Tuning a nanobody against alpha-tubulin

The target is the N-terminal portion of a protostome tubulin alpha chain, one of the two subunits that build microtubules. The site combines helices, strands and loops, with a largely hydrophobic middle and polar edges.

Target sequence: MRECISVHIGQAGVQIGNACWELYCLEHGIQPDGQMPSDKTLGGGDDSFNTFFSETGAGKHVPRAVFVDLEPTVVDEVRTGTYRRLFHPEQLITGKEDAANNYARGHYTIGKELVDVVLDRVRKLADQCTGLQGFLIFHSFGGGTGSGFTSLLMERLSVDYGKKSKLEFSIYPAPQVTATVTSNT

The binder is a nanobody, numbered sequentially along its chain.

Starting sequence: QVQLVESGGGSAQPGGSLRLSCAVSGSSSGAFSMGWFRQAPGKQRELVARIFIFGGFPNYADSVKGRFTISRDNGWNTVYLQSNSLKPEDSAVYYCNVIIISLRRISLEAYWGQGTQVTVSS

Co-folded model of the target and the binder:
């Protein structure tokens, strides 16, 4: 009754996600392929790992998470990294182009094409929960994928999951000193 | 800078109780978890209990389930361990642990207290 779905959005959200899921795996003895040798109980237990992981019939522990970015570079690192077998491929969602750090493009144009895919995957994760507590949202502060897409997703989650808690971690990458201030004209 | 100060350790009789506290200062938003670990002589440091800022079940070591309770204040400045029905096997140095989401480095960073001794005599 305490499951939590994590959504990792954009470069910083995905980078934090990599660290979080490594920690969860180490804490609970879950291997990079999702196997947990100490787990004698399939699903439904009261152990804290069920907050973050679902179990397949073959004993694989799958993160209750979605990784999403408007362009593929950072998410491709998850697809090829140490934990590539931990996630179902459908949990790793990418678009084809960046919103160019523009809120309106992330919110109204490019983001619309991707948000429905993300919401469908979130619904599949939520359907596996017996008592979904709510959502953790990790995203970059600023522009396209970080703020614009996140605003759109948060609106849609509020419509679909109304009373569920949403806890947002807004990650501030170091501000770019704009060489554009000195070179754009 | 993040600083952790444990208190509440000491001696107890078997079946007794102690309440450990850890005051956290210098932290900003971005906390990920707070918890307690312990280390007895000749043993590796082991998790006792952990609570995540976003809720869910606390994670307890099997050896303390039903006897120990982790909690925190509303401001996430203090984490507590209520340790009941103490046994000689619970004797160890208890360490407070906090994991912070570092917004500048875009990483998880662990901080540890200096430890507080708990001794349960027979």
């Amino acid at each position: 009754m305490r499951e939590c779905i994590s959504v990792h959005i954009g470069q910083a959200g995905v980078q934090i996600g990599n660290a979080c899921w490594e920690l969860y795996c180490l804490e609970h003895g879950i291997q990079p392929d999702g196997q947990m040798p100490s787990d004698k109980t399939l699903g439904g237990g009261d152990d804290s790992f069920n907050t973050f992981f679902s179990e397949t019939g073959a004993g694989k522990h799958v993160p209750r998470a979605v990784f999403v970015d408007l362009e593929p570079t950072v998410v491709d690192e998850v697809r090829t990294g140490t934990y590539r077998r931990l996630f179902h491929p459908e949990q790793l969602i990418t678009g084809k182009e960046d919103a160019a750090n523009n809120y309106a493009r992330g919110h109204y144009t490019i983001g619309k094409e991707l948000v429905d895919v993300v919401l469908d995957r979130v619904r599949k994760l939520a359907d596996q929960c017996t008592g979904l507590q709510g959502f953790l949202i990790f995203h970059s502060f600023g522009g396209g994928t970080g703020s614009g897409f996140t605003s759109l997703l948060m609106e849609r989650l509020s419509v679909d999951y109304g009373k569920k808690s949403k806890l947002e971690f807004s990650i501030y990458p170091a501000p770019q000193v704009t060489a554009t201030v000195t070179s754009n004209t | 800078q993040v600083q952790l100060v444990e208190s509440g350790g000491g001696s107890a009789q078997p079946g007794g109780s102690l309440r450990l506290s850890c005051a956290v200062s210098g932290s900003s938003s971005g906390a990920f978890s707070m918890g307690w670990f312990r280390q007895a002589p000749g043993k590796q440091r082991e998790l006792v209990a952990r609570i995540f800022i976003f809720g869910g079940f606390p994670n307890y070591a099997d050896s303390v389930k039903g006897r120990f309770t982790i909690s925190r204040d509303n401001g996430w400045n203090t984490v507590y361990l209520q340790s009941n029905s103490l046994k000689p096997e619970d004797s160890a140095v208890y360490y407070c642990n906090v994991i912070i989401i570092s917004l500048r480095r875009i990483s998880l960073e662990a901080y540890w207290g200096q430890g507080t001794q708990v001794t349960v005599s027979s």

All structures here are computed, and each verdict on binding is read from a predicted interface, not from a measurement. Every step mutates the template, meaning the best design so far, and is compared with it.

Compared with the starting template, does the version with F57S, N59G and L103A bind the target better?

Prediction: Yes, binding improves, and this becomes the template. In CDR3, L103 lies against target I171 and Y172, whereas A103 settles by P175 and Q176. Binder S29 and I101 both gain contact with target V177, suggesting that a smaller side chain lets the loops seat differently. In CDR2, S57 loosens the contact with target D46, and G59 gives up hydrogen bonds to target E27 and S48. No single mutation can take the credit.

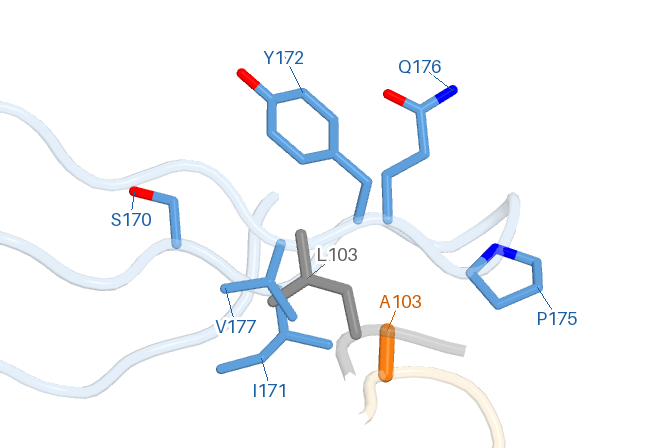
L103A near target I171, Y172, P175 and Q176, with the old side chain gray, the new one orange and target residues blue. Only one of the repeated predictions is pictured each time, with dashes for its possible hydrogen bonds; the text follows the consensus of the predictions, so the two can differ.

S57V with I106Y: keep or toss, binding-wise?

Prediction: Keep; binding improves, and both mutations enter the template. V57 rests against target S48, which serine only grazes. In CDR3, Y106 retains isoleucine's contacts with target A12 and Q15, reaches Q11 and I171, and forms a backbone hydrogen bond with I16. The broad ring plausibly suits this partly polar surface, though valine may contribute too.

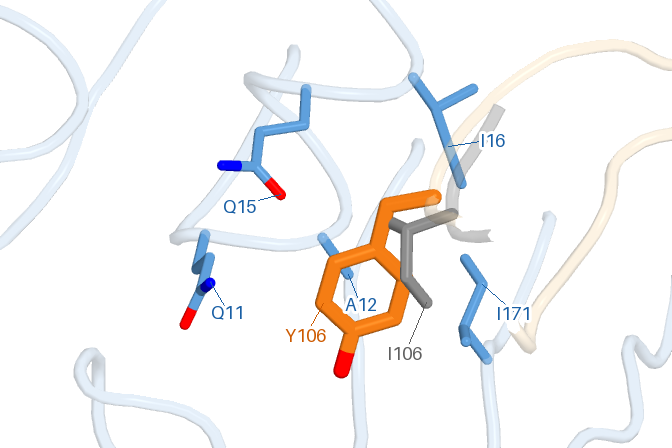
I106Y beside target Q11, A12, Q15, I16 and I171.

Do F52W, F54L and G59S reduce affinity for the target?

Prediction: No, affinity seems steady, and the template stays. In CDR2, W52 keeps the contacts with target Y24 and F52 and extends to L23 and E27. L54 still sits against target C4 and L136, while binder G55 takes over the backbone hydrogen bond to Q133. S59 makes only glancing contact. The hydrophobic patch appears to accept these replacements without rewarding them.

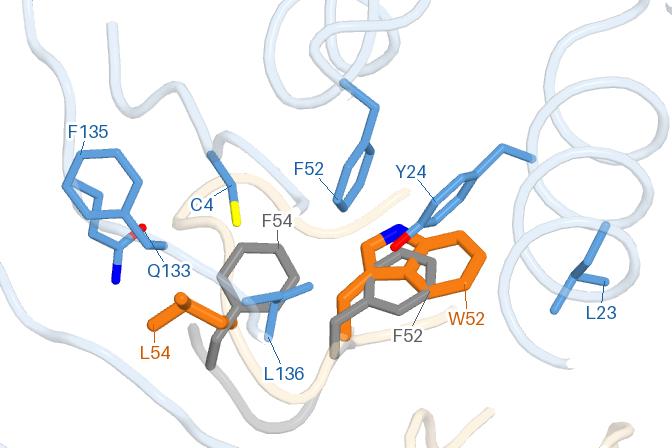
F54L and F52W among target C4, L23, Y24, F52 and L136.

True or false: R50G with G59T strengthens binding.

Prediction: False; binding gets much weaker. R50, in CDR2, forms a salt bridge with target E27, and glycine holds no lasting contact there. T59 adds a hydrogen bond to target S48, but binder L47 and G56 lose contacts with E27 and Q133, respectively. Removing the charge pair is the likeliest cause.

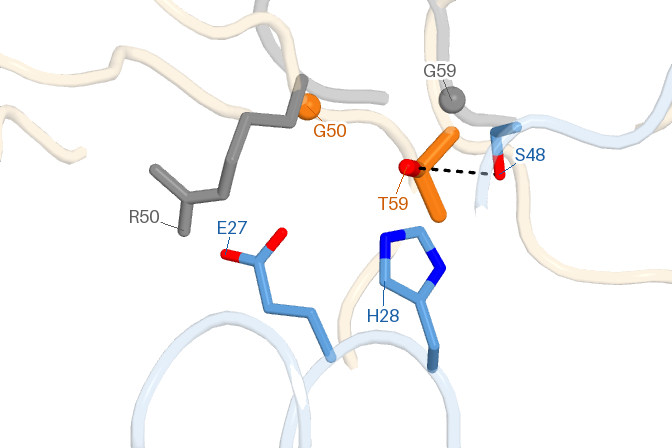
G59T and R50G near target E27, H28 and S48.

Are F32T, G59R and I101A tolerated without loss of affinity?

Prediction: No, much affinity is lost. F32, in CDR1, nestles against target C20, Y24 and F138, whereas threonine meets only F169. I101, in CDR3, spans target I16, F138, F169 and V177, and alanine keeps only I16. R59 hydrogen-bonds to the backbone of target E27, but the binder shifts position. Shrinking both side chains probably leaves the hydrophobic middle underfilled.

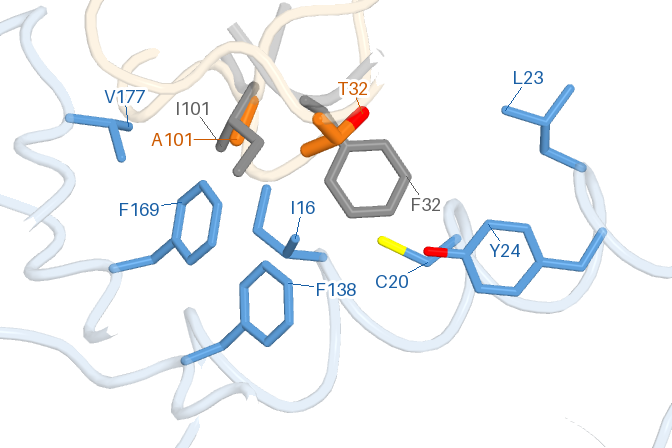
F32T and I101A among target I16, C20, Y24, F138 and F169.

Is binding worse or better with F54I and S107L?

Prediction: Far worse. I54 preserves phenylalanine's contacts with target C4, F52 and L136 and adds L167. In CDR3, L107 skims target I16 and A19 just as serine does. These contacts explain little, although neighbouring Y106 loses its backbone hydrogen bond to target I16 and binder L47 leaves E27.

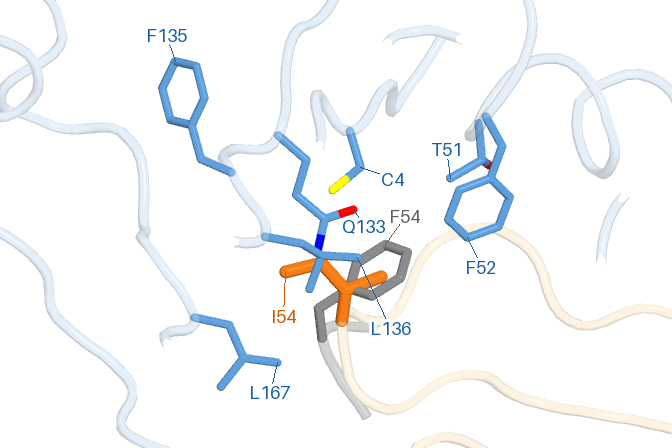
F54I beside target C4, F52, L136 and L167.

Against the template, does the version with G55D, G59E and L108W show improved binding?

Prediction: No, binding declines sharply. The variant cannot be placed reliably on the target, so its contacts are unknown. In the template, CDR3's L108 fits against the helix bearing target A19, C20 and L23, where tryptophan may be too bulky. The new acids replace CDR2 glycines near target Q133 and S48, and could strain the loop or repel nearby E27.

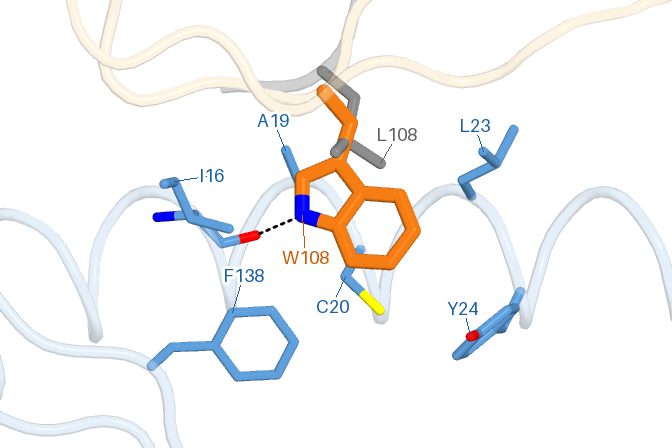
L108W by target A19, C20 and L23.

R50H with F52L: keep or toss for binding?

Prediction: Toss; binding worsens greatly. Histidine, shorter than arginine and mostly neutral, only brushes target E27, and the salt bridge disappears. L52 still meets target Y24 and F52, but binder F54 loses its hold on target F52 and Q133. This reinforces the case for R50, although losing the ring at position 52 may also matter.

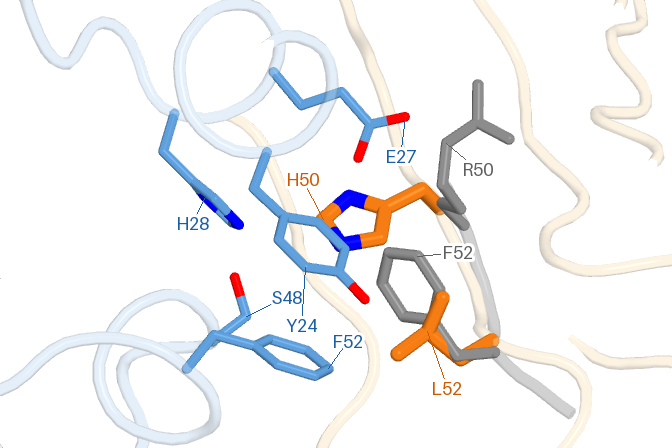
F52L and R50H near target Y24, E27 and F52.

Do A31F and S107M lower affinity for the target?

Prediction: Yes, affinity seems to decrease. Neither larger side chain finds anything new: position 31, in CDR1, remains at the fringe of target F169, and position 107 at the fringe of I16 and A19. As with S107L, the backbone hydrogen bond from binder Y106 to target I16 is lost, hinting that bulk at 107 disturbs the loop.

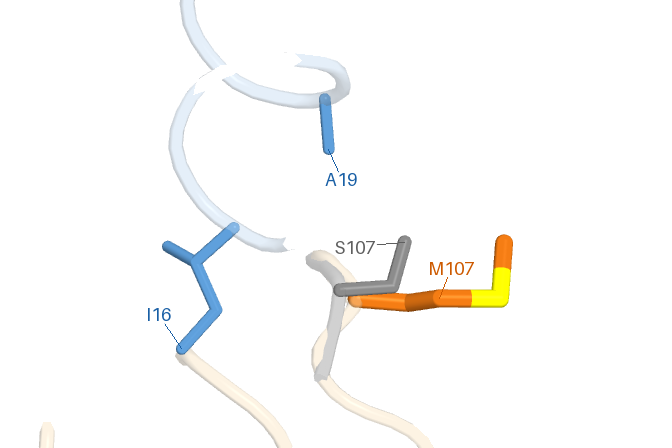
S107M near target I16 and A19.

True or false: F52I with A103I strengthens binding.

Prediction: False; binding gets far weaker, and no dependable bound arrangement emerges. The mutations remove a ring from beside target Y24 and F52 and enlarge the alanine beside P175 and Q176. Isoleucine branches close to the backbone and might fit awkwardly at either place, but there are no contacts to check.

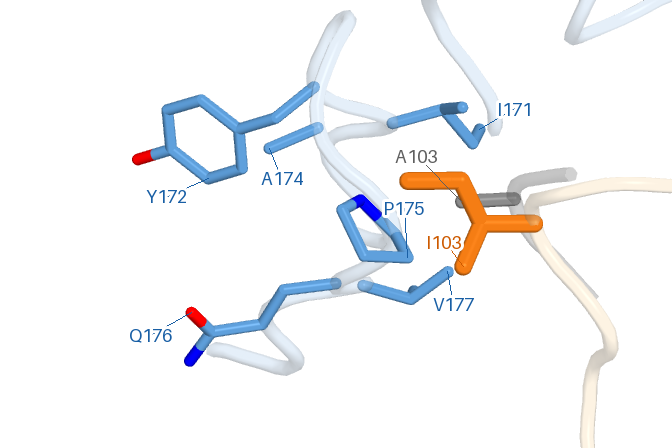
A103I near target I171, P175, Q176 and V177.

Can the binder take F32V and G59Q without losing affinity?

Prediction: No, affinity falls steeply, and the binder's placement is too uncertain to read contacts. Like threonine earlier, valine is probably too short to replace F32 against target C20, Y24 and F138. The effect of glutamine at 59, where glycine lies near target S48, cannot be separated out.

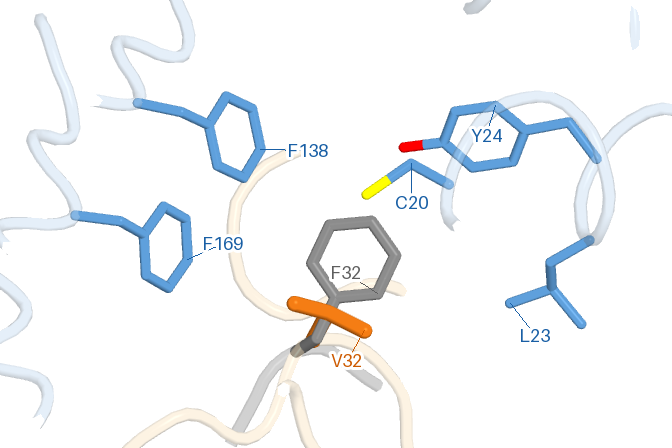
F32V, laid onto the template's pose, with target C20, Y24 and F138.

Do A103V and S107G make binding worse or better?

Prediction: Much worse. V103 keeps alanine's contacts with target P175 and Q176 and adds I171 and V177, while G107 stays marginal to I16 and A19. The contacts do not account for the drop. Branching at 103 or extra flexibility at 107 could be unfavorable for CDR3.

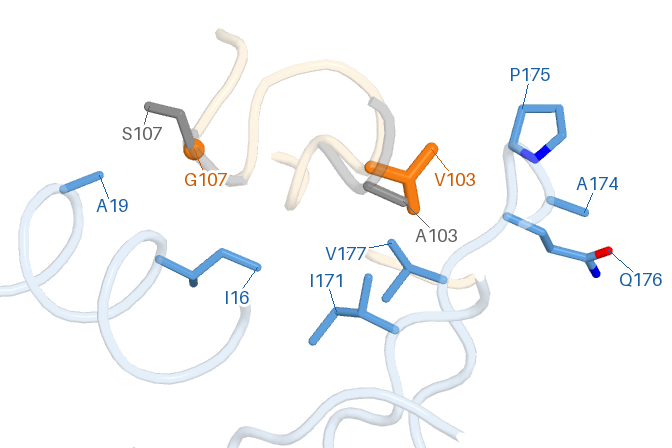
A103V and S107G with target I16, A19, P175, Q176 and V177.

Relative to the template, is binding improved by G56N and S107F?

Prediction: No, binding declines markedly. The backbone of G56, in CDR2, hydrogen-bonds to target R2 and Q133; asparagine merely leans on R2, and binder F54 moves from target F52 toward Q133, G134 and F135. F107 gains nothing, and the Y106 backbone bond to target I16 goes again. Either loop could be responsible.

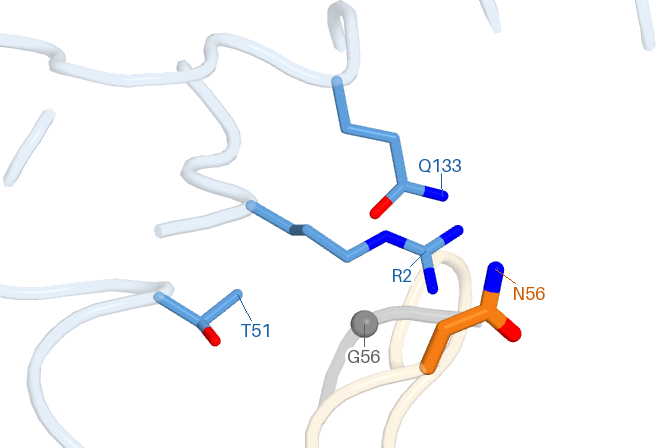
G56N near target R2, T51 and Q133.

F32M with A103P: keep or toss, as far as binding goes?

Prediction: Either. Binding is about the same, so the template is retained. M32 holds target C20 and F138 and trades Y24 for F169, suggesting that a long hydrophobic chain can stand in for the ring. Compact P103 stays by target P175 and Q176 and adds V177. Binder F54 loses its backbone bond to target Q133 without an evident net cost.

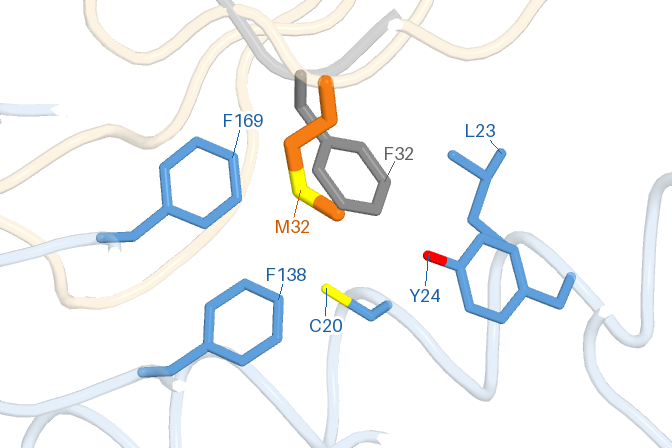
F32M among target C20, Y24, F138 and F169.

Do I53S and G56D reduce the binder's affinity?

Prediction: Yes, affinity seems to drop. In CDR2, serine largely gives up the hydrophobic contact that I53 makes with target F169. D56 gains a salt bridge with target R2 but, like N56, lacks glycine's backbone hydrogen bonds. The new charge pair apparently cannot repay those losses.

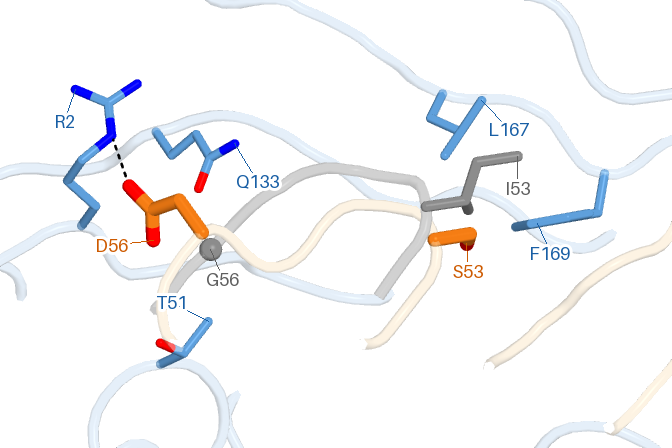
G56D and I53S near target R2, Q133, L167 and F169.

True or false: F52Y with G59N strengthens binding.

Prediction: True, binding improves, and this becomes the template. Y52 preserves the aromatic contacts with target Y24 and F52. N59, a return to the starting residue, lies against target H28 and hydrogen-bonds to S48, which glycine only grazes. That gain is a plausible explanation, but the mutations are not tested apart, and T59 also bonds to S48 in a much poorer variant.

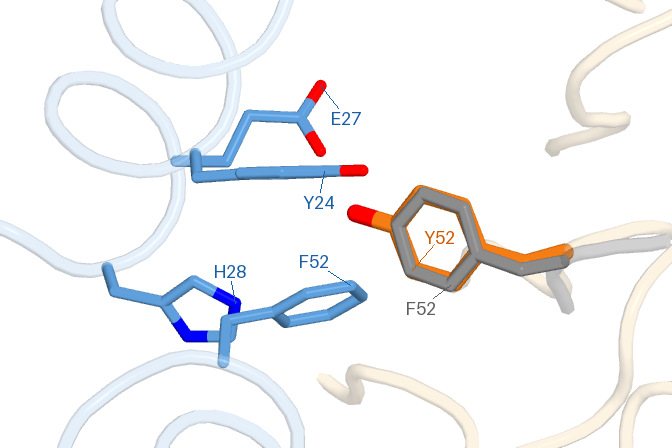
F52Y beside target Y24, E27, H28 and F52.

This design is the overall best, with predicted binding far better than the start's and a confidently modelled interface. Its net mutations are F52Y, F57V, L103A and I106Y.

Final sequence: QVQLVESGGGSAQPGGSLRLSCAVSGSSSGAFSMGWFRQAPGKQRELVARIYIFGGVPNYADSVKGRFTISRDNGWNTVYLQSNSLKPEDSAVYYCNVIIISARRYSLEAYWGQGTQVTVSS

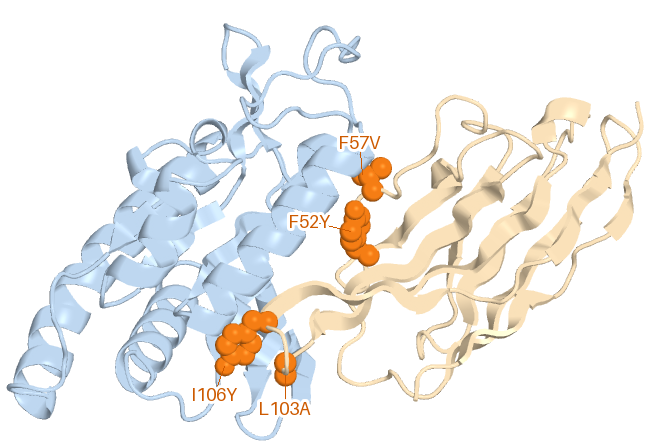
The final complex, with the target pale blue, the binder pale orange and side chains that differ from the start as orange spheres.

What does this target want from a binder?

The predictions favor a well-filled hydrophobic middle. Binder position 32 suits phenylalanine, or perhaps methionine, against target C20 and F138. Position 52 suits an aromatic ring against target Y24 and F52. Binder I53, F54, I101 and L108 cover the remaining hydrophobic surface, with leucine a possible substitute at 54.

At the edges, the predictions favor binder R50 paired with target E27, G56 bonding through its backbone to R2 and Q133, and V57 and N59 beside S48. In CDR3 they favor alanine or proline at 103, tyrosine along the target helix at 106, and serine at 107.

They disfavor variants that remove R50 or G56, shorten 32, 53 or 101, lose the ring at 52, put valine or isoleucine at 103, replace S107 or enlarge 108. Because the mutations always come in groups, each of these preferences remains an inference.